# Side-chain replacements in a minibinder against the toxin RelE

The target, the bacterial toxin RelE: MHIITRKRLNDFVQIHPETRSALEHWYRHMKRNHFASFAELRALFPTADQVGKLTVFNIGGNRVRLVAAIHYNRHKVYIRAVLTHQEYDQDKWKE

The starting design, a 75-residue minibinder: QQQQQLSPEQQDELEEEVFERMFRGFRRRARRLRRRQRRMLRRGEITRRQARRAFRRFLNRFYDDFMQAMDEIEQ

A model of the two together, with the target as the first chain:
């Protein structure tokens, strides 16, 4: 999948350096794979969830939530927000 | 004949700019929807389940509109 953009990951890691390896692991697996559907995505990311048609990834155990719009036919991932789990539970990505 | 050419980086920047712009528009409309829903919840006119379902439909419309815009840009 093509990730748009890695800058949002890097910005979050600058604030939360302890999350670097978990986010790099997520990025590597997303970049290396093509998914045709959410079901295929969940085979590799079993804790991934949906809010409407948006996808929420749980990264680094319970430390990070990544909200994305995924265009499966074009193999593209648009990052909406990278948040701590606390920020996500407060609905900060909706603001 | 002439062909339009965007570098991969230029294409990513264009798509991200469209995403940010469309999401700002969605955010303004979502705030209006949520204010109306809060009033209706206070009046007992809807349940919390109904409010969540309506918001998900609104979010799905944004997703569909954005993906259509991306399809139109990619040429």
């Amino acid at each position: 999948m093509h990730i748009i953009t890695r800058k949002r990951l890097n910005d979050f890691v600058q604030i939360h350096p302890e999350t670097r390896s978990a986010l790099e692991h997520w990025y590597r697996h997303m970049k290396r794979n093509h998914f045709a559907s959410f079901a295929e995505l969940r085979a590799l990311f079993p804790t991934a969830d949906q809010v409407g048609k948006l996808t929420v990834f749980n990264i680094g155990g319970n430390r990070v939530r990544l909200v994305a719009a995924i265009h499966y036919n074009r193999h593209k991932v648009y990052i909406r927000a990278v948040l701590t789990h606390q920020e996500y539970d407060q609905d900060k990505w909706k603001e | 004949q002439q062909q339009q050419q965007l570098s991969p980086e230029q294409q990513d920047e264009l798509e991200e700019e469209v995403f940010e712009r469309m999401f700002r528009g969605f955010r303004r409309r979502a705030r209006r929807l949520r204010r109306r829903q809060r009033r209706m919840l206070r009046r007992g006119e809807i349940t919390r389940r109904q409010a969540r379902r309506a918001f998900r439909r609104f979010l799905n419309r944004f997703y569909d509109d954005f993906m259509q815009a991306m399809d139109e840009i990619e040429q």

The binder laid two helices across a site built largely from RelE's strands. In the middle, RelE's Ala69 and Tyr78 offered a surface for hydrophobic packing, with Val51 and Leu54 forming a further nonpolar patch. Much of the surrounding surface was basic, including the target's Arg8, Lys53, Arg74 and Lys76, which the binder met with acidic side chains.

All structures and effects on binding described here were computed, and none was measured in a laboratory. Each mutant was made from, and compared with, the best design so far, called the reference.

## M67F

The M67F mutant was predicted to bind worse and was dropped. On the binder's second helix, Met67 had rested against RelE's Ala69, Ile70, His71 and Tyr78, and phenylalanine reached the same residues. Elsewhere, despite some new packing, binder Phe19, Phe23 and Leu59 lost touch with target Tyr78, Arg80 and Val51, respectively. The rigid ring may have fitted these surroundings only at its neighbours' expense.

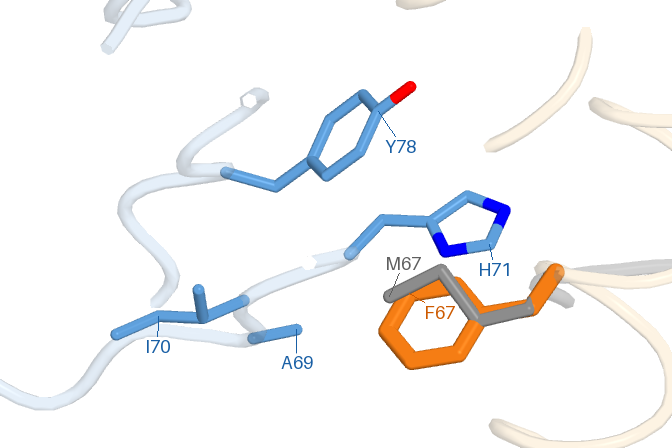
M67F, with the old side chain in gray, the new one in orange, and RelE's Ala69, Ile70, His71 and Tyr78 in blue. Dashes in these pictures mark polar contacts in a single prediction; some don't hold up in repeat predictions, and the text doesn't count them.

## E15F

Carrying E15F, the design was expected to be a far weaker binder than the reference. Glu15, on the first helix, had lain against RelE's Ile4, forming a salt bridge to its Lys76 and a hydrogen bond to its Tyr78. Phenylalanine could supply neither polar interaction, which may have mattered here, although the mutant could not be placed reliably on the target.

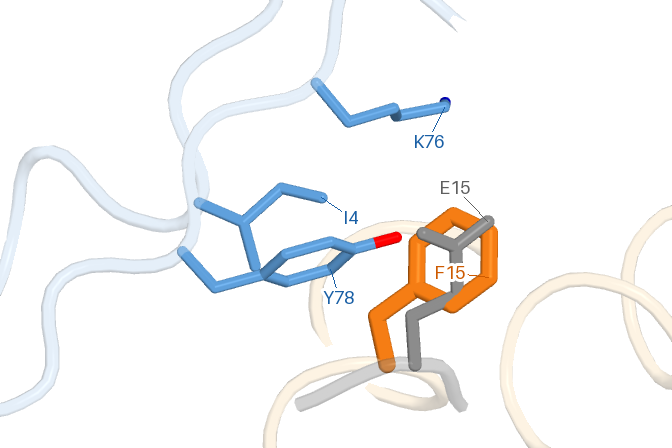
E15F beside RelE's Ile4, Lys76 and Tyr78.

## F19M

Predicted affinity for the F19M mutant went down. The first-helix ring had touched RelE's Ala69, Tyr78 and Arg80, whereas methionine lay against its Tyr78 and Ile79. Binder Phe66 picked up target Ala69, but packing was lost between binder Asp12 and target His2, and between binder Leu59 and target Leu54. The cost may have come from this wider rearrangement.

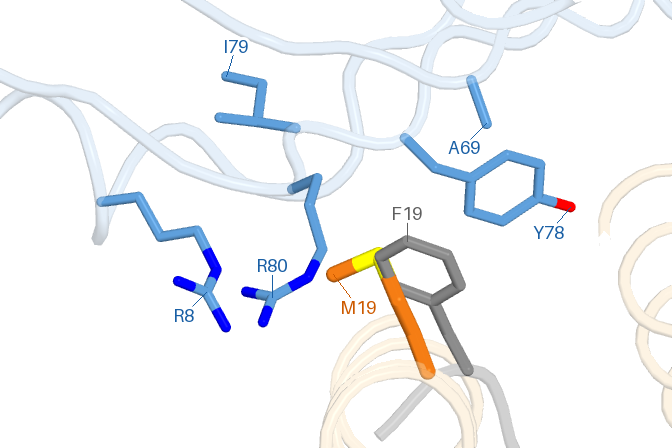
F19M among RelE's Ala69, Tyr78, Ile79 and Arg80.

## E15Q

The E15Q mutant was modelled as binding much more weakly than the reference, and no dependable complex emerged. Glutamine preserved the size of Glu15 and could still form hydrogen bonds, but had no charge to pair with RelE's Lys76. This suggested that the carboxylate mattered in the interface as it then stood.

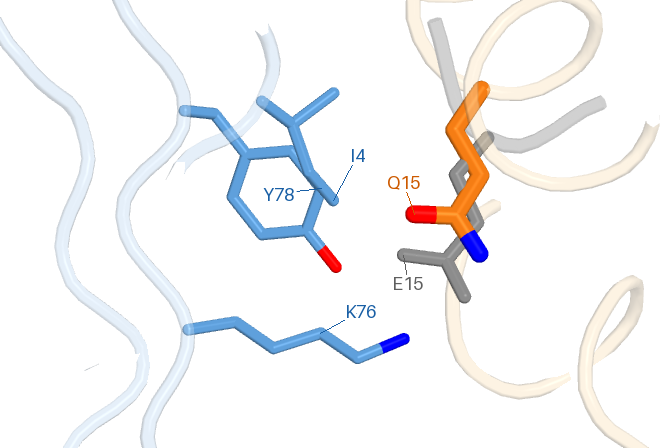
E15Q with the target's Ile4, Lys76 and Tyr78.

## E15D and E74V

The mutant with E15D and E74V was set aside, its computed binding being worse. The shorter Asp15 still paired with RelE's Lys76 and touched its Ile4, but no longer reached its Tyr78. Near the end of the second helix, Val74 stayed against target Arg74 while giving up the glutamate's salt bridges to that residue and Lys76. Either replacement could have been responsible.

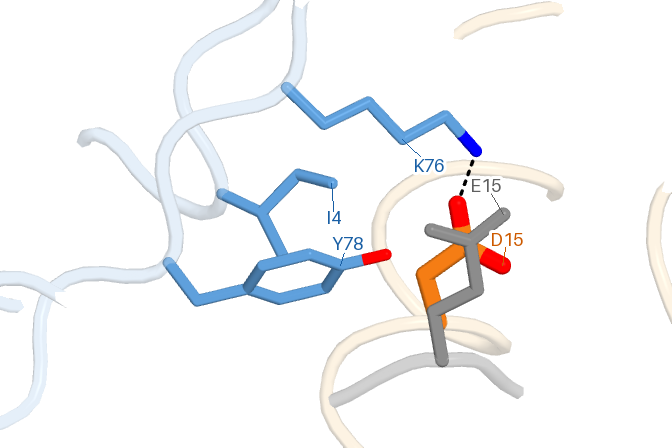
E15D next to RelE's Ile4, Lys76 and Tyr78.

## F19G

With F19G, the binder was predicted to hold RelE about as well as the reference, which stayed in place. The ring's packing disappeared, but a backbone hydrogen bond linked Gly19 to target Arg80. Binder Glu16 traded its hydrogen bond to target Thr5 for a salt bridge to Arg80, and binder Phe26 and Phe66 found target Trp93 and Ala69. The ring was apparently dispensable when other contacts compensated.

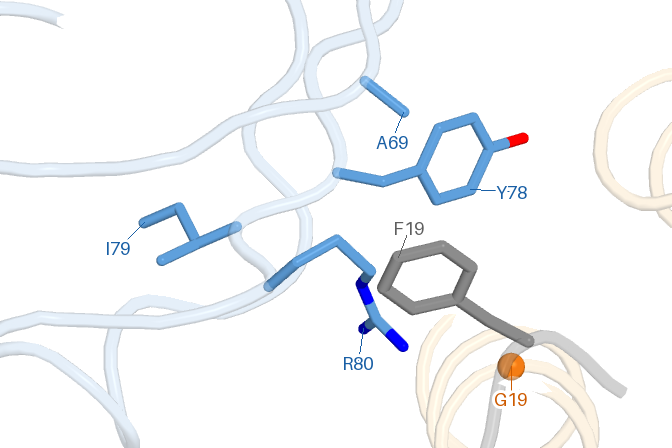
F19G facing RelE's Ala69, Tyr78, Ile79 and Arg80.

## F19Y and D71E

Predicted affinity fell steeply with F19Y and D71E. One replacement added a hydroxyl to the ring that had faced RelE's Ala69, Tyr78 and Arg80. The other lengthened a second-helix acid that had bonded to the target's His71 and Arg74. Crowding was plausible at either place, but without a trustworthy bound structure the cause remained open.

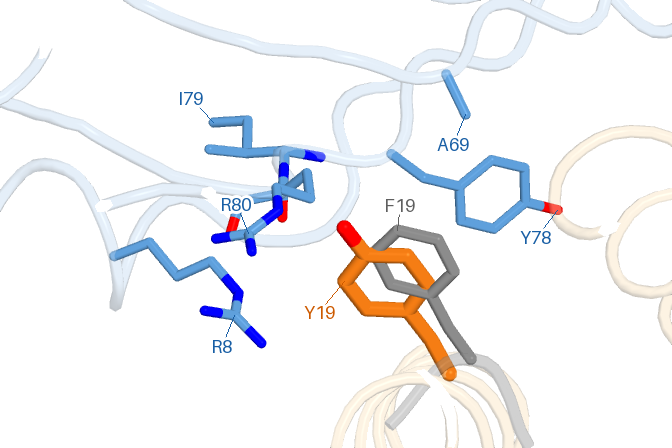
F19Y near the target's Ala69, Tyr78, Ile79 and Arg80.

## R56D, Y63R and F66Q

The mutant combining R56D, Y63R and F66Q was expected to show far weaker binding than the reference, and its position on RelE was uncertain. Along the second helix, Arg56 had touched target Gly52, Tyr63 had lain on target Lys53 and Ala69, and Phe66 had met target Tyr78. Exchanging aromatic rings for polar side chains, with a positive charge near RelE's Lys53, probably suited this surface poorly, though the effects could not be separated.

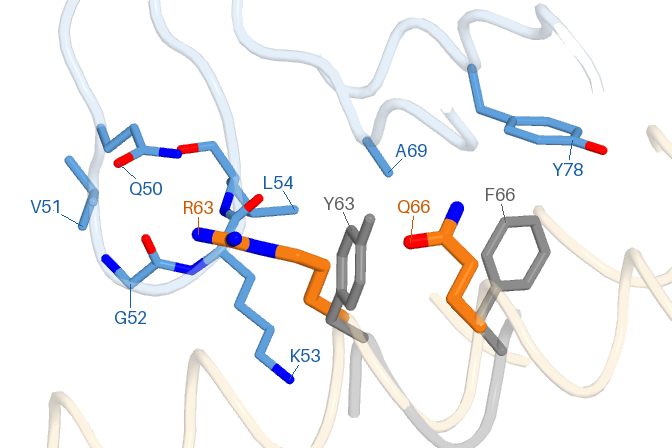
Y63R and F66Q, with the mutant laid onto the earlier design's pose, beside RelE's Lys53, Leu54, Ala69 and Tyr78.

## L59P, N60K and F66M

The L59P, N60K and F66M mutant was computed to bind far worse and was discarded. No convincing placement was found for it. Binder Leu59 had covered RelE's Val51 and Leu54, Asn60 had hydrogen-bonded to the backbone of target Lys53, and Phe66 had touched target Tyr78. Proline, lacking a backbone amide hydrogen, may have distorted the second helix, but the other replacements could also have contributed.

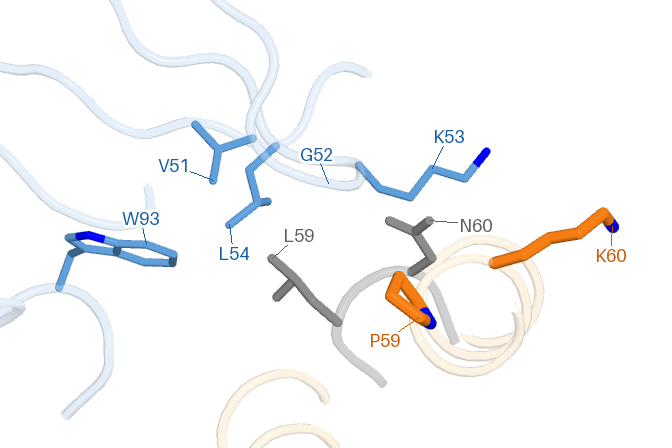
L59P and N60K alongside RelE's Val51, Gly52, Lys53, Leu54 and Trp93.

## R56I

Carrying R56I, the design was predicted to be a stronger binder, and it became the reference. Arg56 had contacted only RelE's Gly52, while isoleucine also reached the neighbouring Val51. A compact hydrophobic side chain presumably matched this nonpolar patch better than a long, charged one.

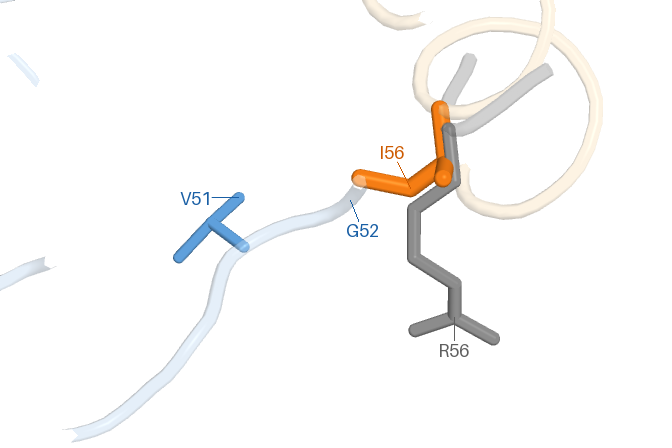
R56I against the target's Val51 and Gly52.

## R27G

Predicted affinity rose when R27G was added, and the replacement was carried forward with R56I. Arg27, on the first helix, had leaned on RelE's terminal Glu95 and hydrogen-bonded to its backbone. Glycine merely grazed the target's Lys94. These contacts did not explain the gain.

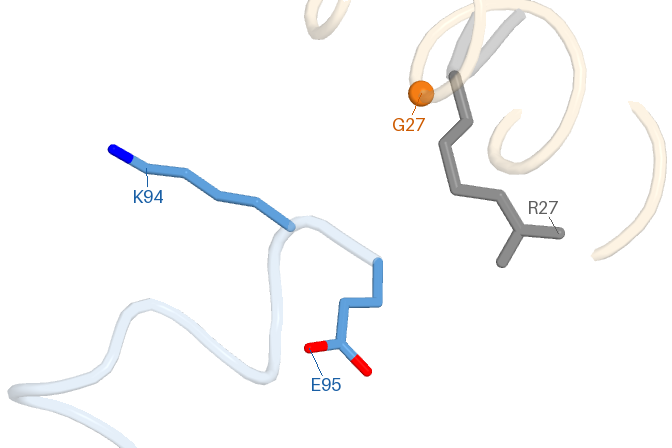
R27G near RelE's Lys94 and Glu95.

## M67F on the R27G and R56I background

Here the M67F mutant was modelled as binding far more weakly than the reference. Methionine and phenylalanine both touched RelE's Ala69, Ile70 and His71. However, binder Tyr63 lost its hydrogen bond to the backbone of target Ile70 as it gained contact with target Leu54, and binder Phe19 and Phe23 came away from target Ala69 and Trp93. Again, the ring seemed to unsettle the residues around it.

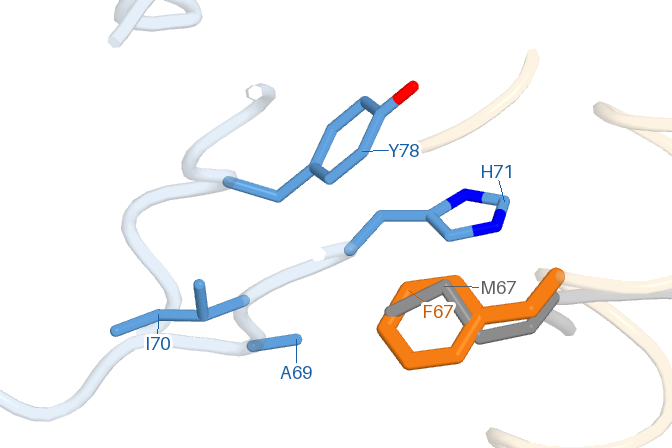
M67F with RelE's Ala69, Ile70, His71 and Tyr78.

## E16F and L59M

The mutant with E16F and L59M was dropped, with much worse predicted binding. On the first helix, Phe16 lay against RelE's Ile4, Thr5 and Arg8, but lacked the glutamate's hydrogen bond to Thr5 and salt bridge to Arg8. Met59 kept the leucine's contacts with target Val51 and Trp93 but missed Leu54, and binder Ile56 left target Gly52. Lost polar bonds, looser packing or both may have been to blame.

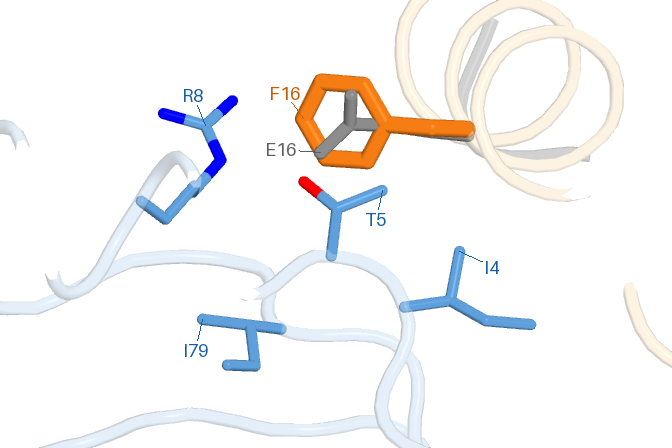
E16F beside the target's Ile4, Thr5, Arg8 and Ile79.

## Y63V and M67F

With Y63V and M67F together, the design was expected to bind more strongly, and it became the reference. Val63 gave up the tyrosine's contacts with RelE's Ala69 and Ile70 and sat against its Lys53 and Leu54. Phe67 covered target Ala69, Ile70 and His71 and added Tyr78. Since M67F alone had fared badly on this same background, the smaller residue one helical turn away probably made room for the ring. Y63V was not tested alone.

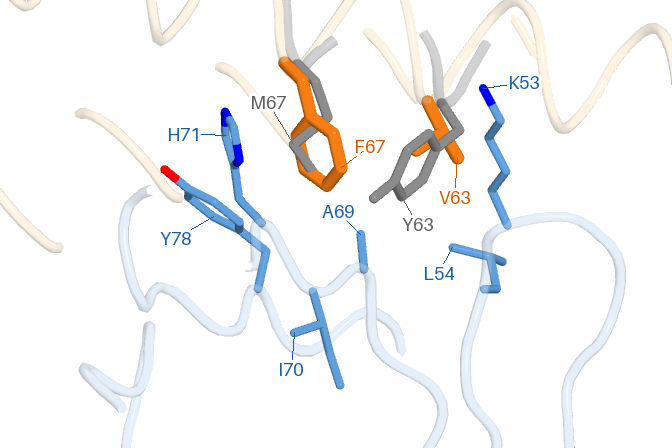
Y63V and M67F across RelE's Lys53, Leu54, Ala69, Ile70, His71 and Tyr78.

## A30G

Computed affinity for the A30G mutant declined. Neither residue at this first-helix position made a lasting contact with RelE, yet binder Phe55 and Met70 lost their packing against target Trp93 and Tyr78. Glycine favors helices less than alanine does, so added flexibility was a possible indirect cause.

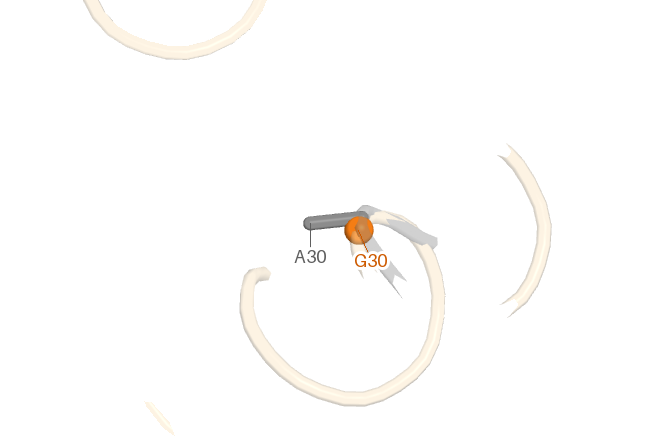
A30G, with no RelE residue close enough to be drawn.

## M40Q and D65R

The M40Q and D65R mutant was predicted to bind on a par with the reference and was not carried forward. Position 40 on the first helix and position 65 on the second had no persistent contact with RelE before or after. That was probably why even a charge reversal was tolerated.

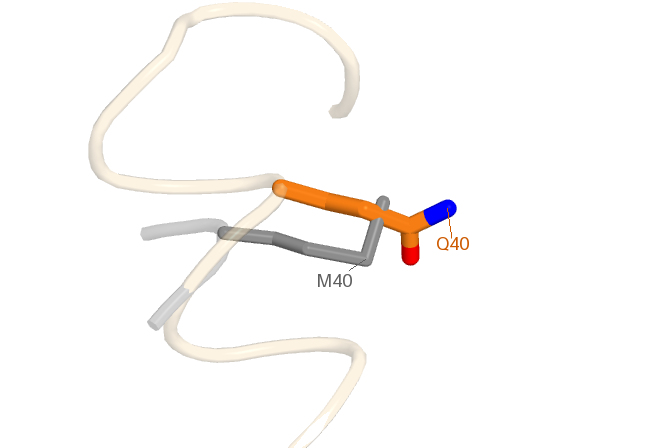
M40Q, with no target residue near enough to appear.

## Q11R, E15R and F19A

The mutant combining Q11R, E15R and F19A, all on the first helix, was predicted to bind better and was kept. Position 11 did not engage RelE consistently in either form. Arg15 lay along the target's Ile4, Lys76 and Tyr78, losing the glutamate's polar bonds and bringing like charges together at Lys76. Ala19 touched only target Tyr78, while binder Phe23 gained target Tyr78 and Ile79, and binder Arg34 reached target Asp91. Binder Asp12 and Glu16 lost polar bonds to RelE's His2, Thr5 and Arg8.

Shrinking residue 19 may have let the helix settle differently, with new packing outweighing the lost bonds. No single replacement could be credited, but an acid at position 15 was evidently not essential in this combination.

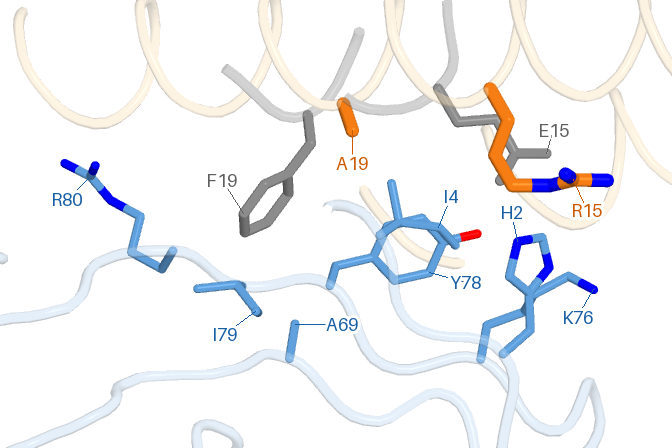
E15R and F19A among RelE's Ile4, Ala69, Lys76, Tyr78, Ile79 and Arg80.

## Q11R, E15R, F19A, R27G, R56I, Y63V and M67F together

The best design of the run: QQQQQLSPEQRDELREEVAERMFRGFGRRARRLRRRQRRMLRRGEITRRQARRAFIRFLNRFVDDFFQAMDEIEQ

It was predicted to bind far better than the starting design, and its interface was modelled with confidence.

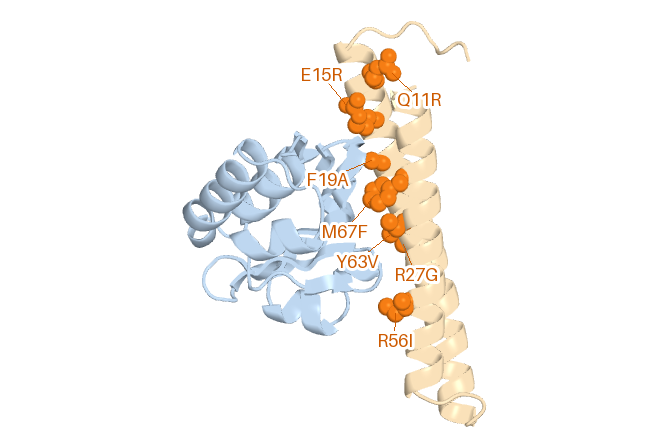
The whole final complex, with RelE in pale blue, the binder in pale orange, and side chains that differ from the start as orange spheres.

## What RelE wanted from a binder

The predictions favored a hydrophobic face along the second helix. Aliphatic side chains at binder positions 56, 59 and 63 covered RelE from Val51 to Leu54, while binder Phe66, Phe67 and Met70 covered the strands bearing target Ala69 and Tyr78. Binder Phe23 also met that tyrosine from the first helix, and binder Phe26 and Phe55 lay against target Trp93. Around this packing, binder Asn60 hydrogen-bonded to the backbone of target Lys53, and binder Asp64, Asp71 and Arg34 paired with target Lys53, Arg74 and Asp91, respectively. Most of these positions were never varied alone.

Neighbouring positions were best chosen together. Phenylalanine at binder position 67 was favored with valine at 63 and disfavored with tyrosine there. Glutamate was the best residue tried at 15 while Phe19 remained, and arginine was favored as part of a set with Ala19 and Arg11. The predictions argued against methionine at 19 and glycine at 30, although glycine helped at 27. Less certainly, because the replacements came in groups, they also argued against proline within the second helix and against strongly polar side chains at 63 and 66.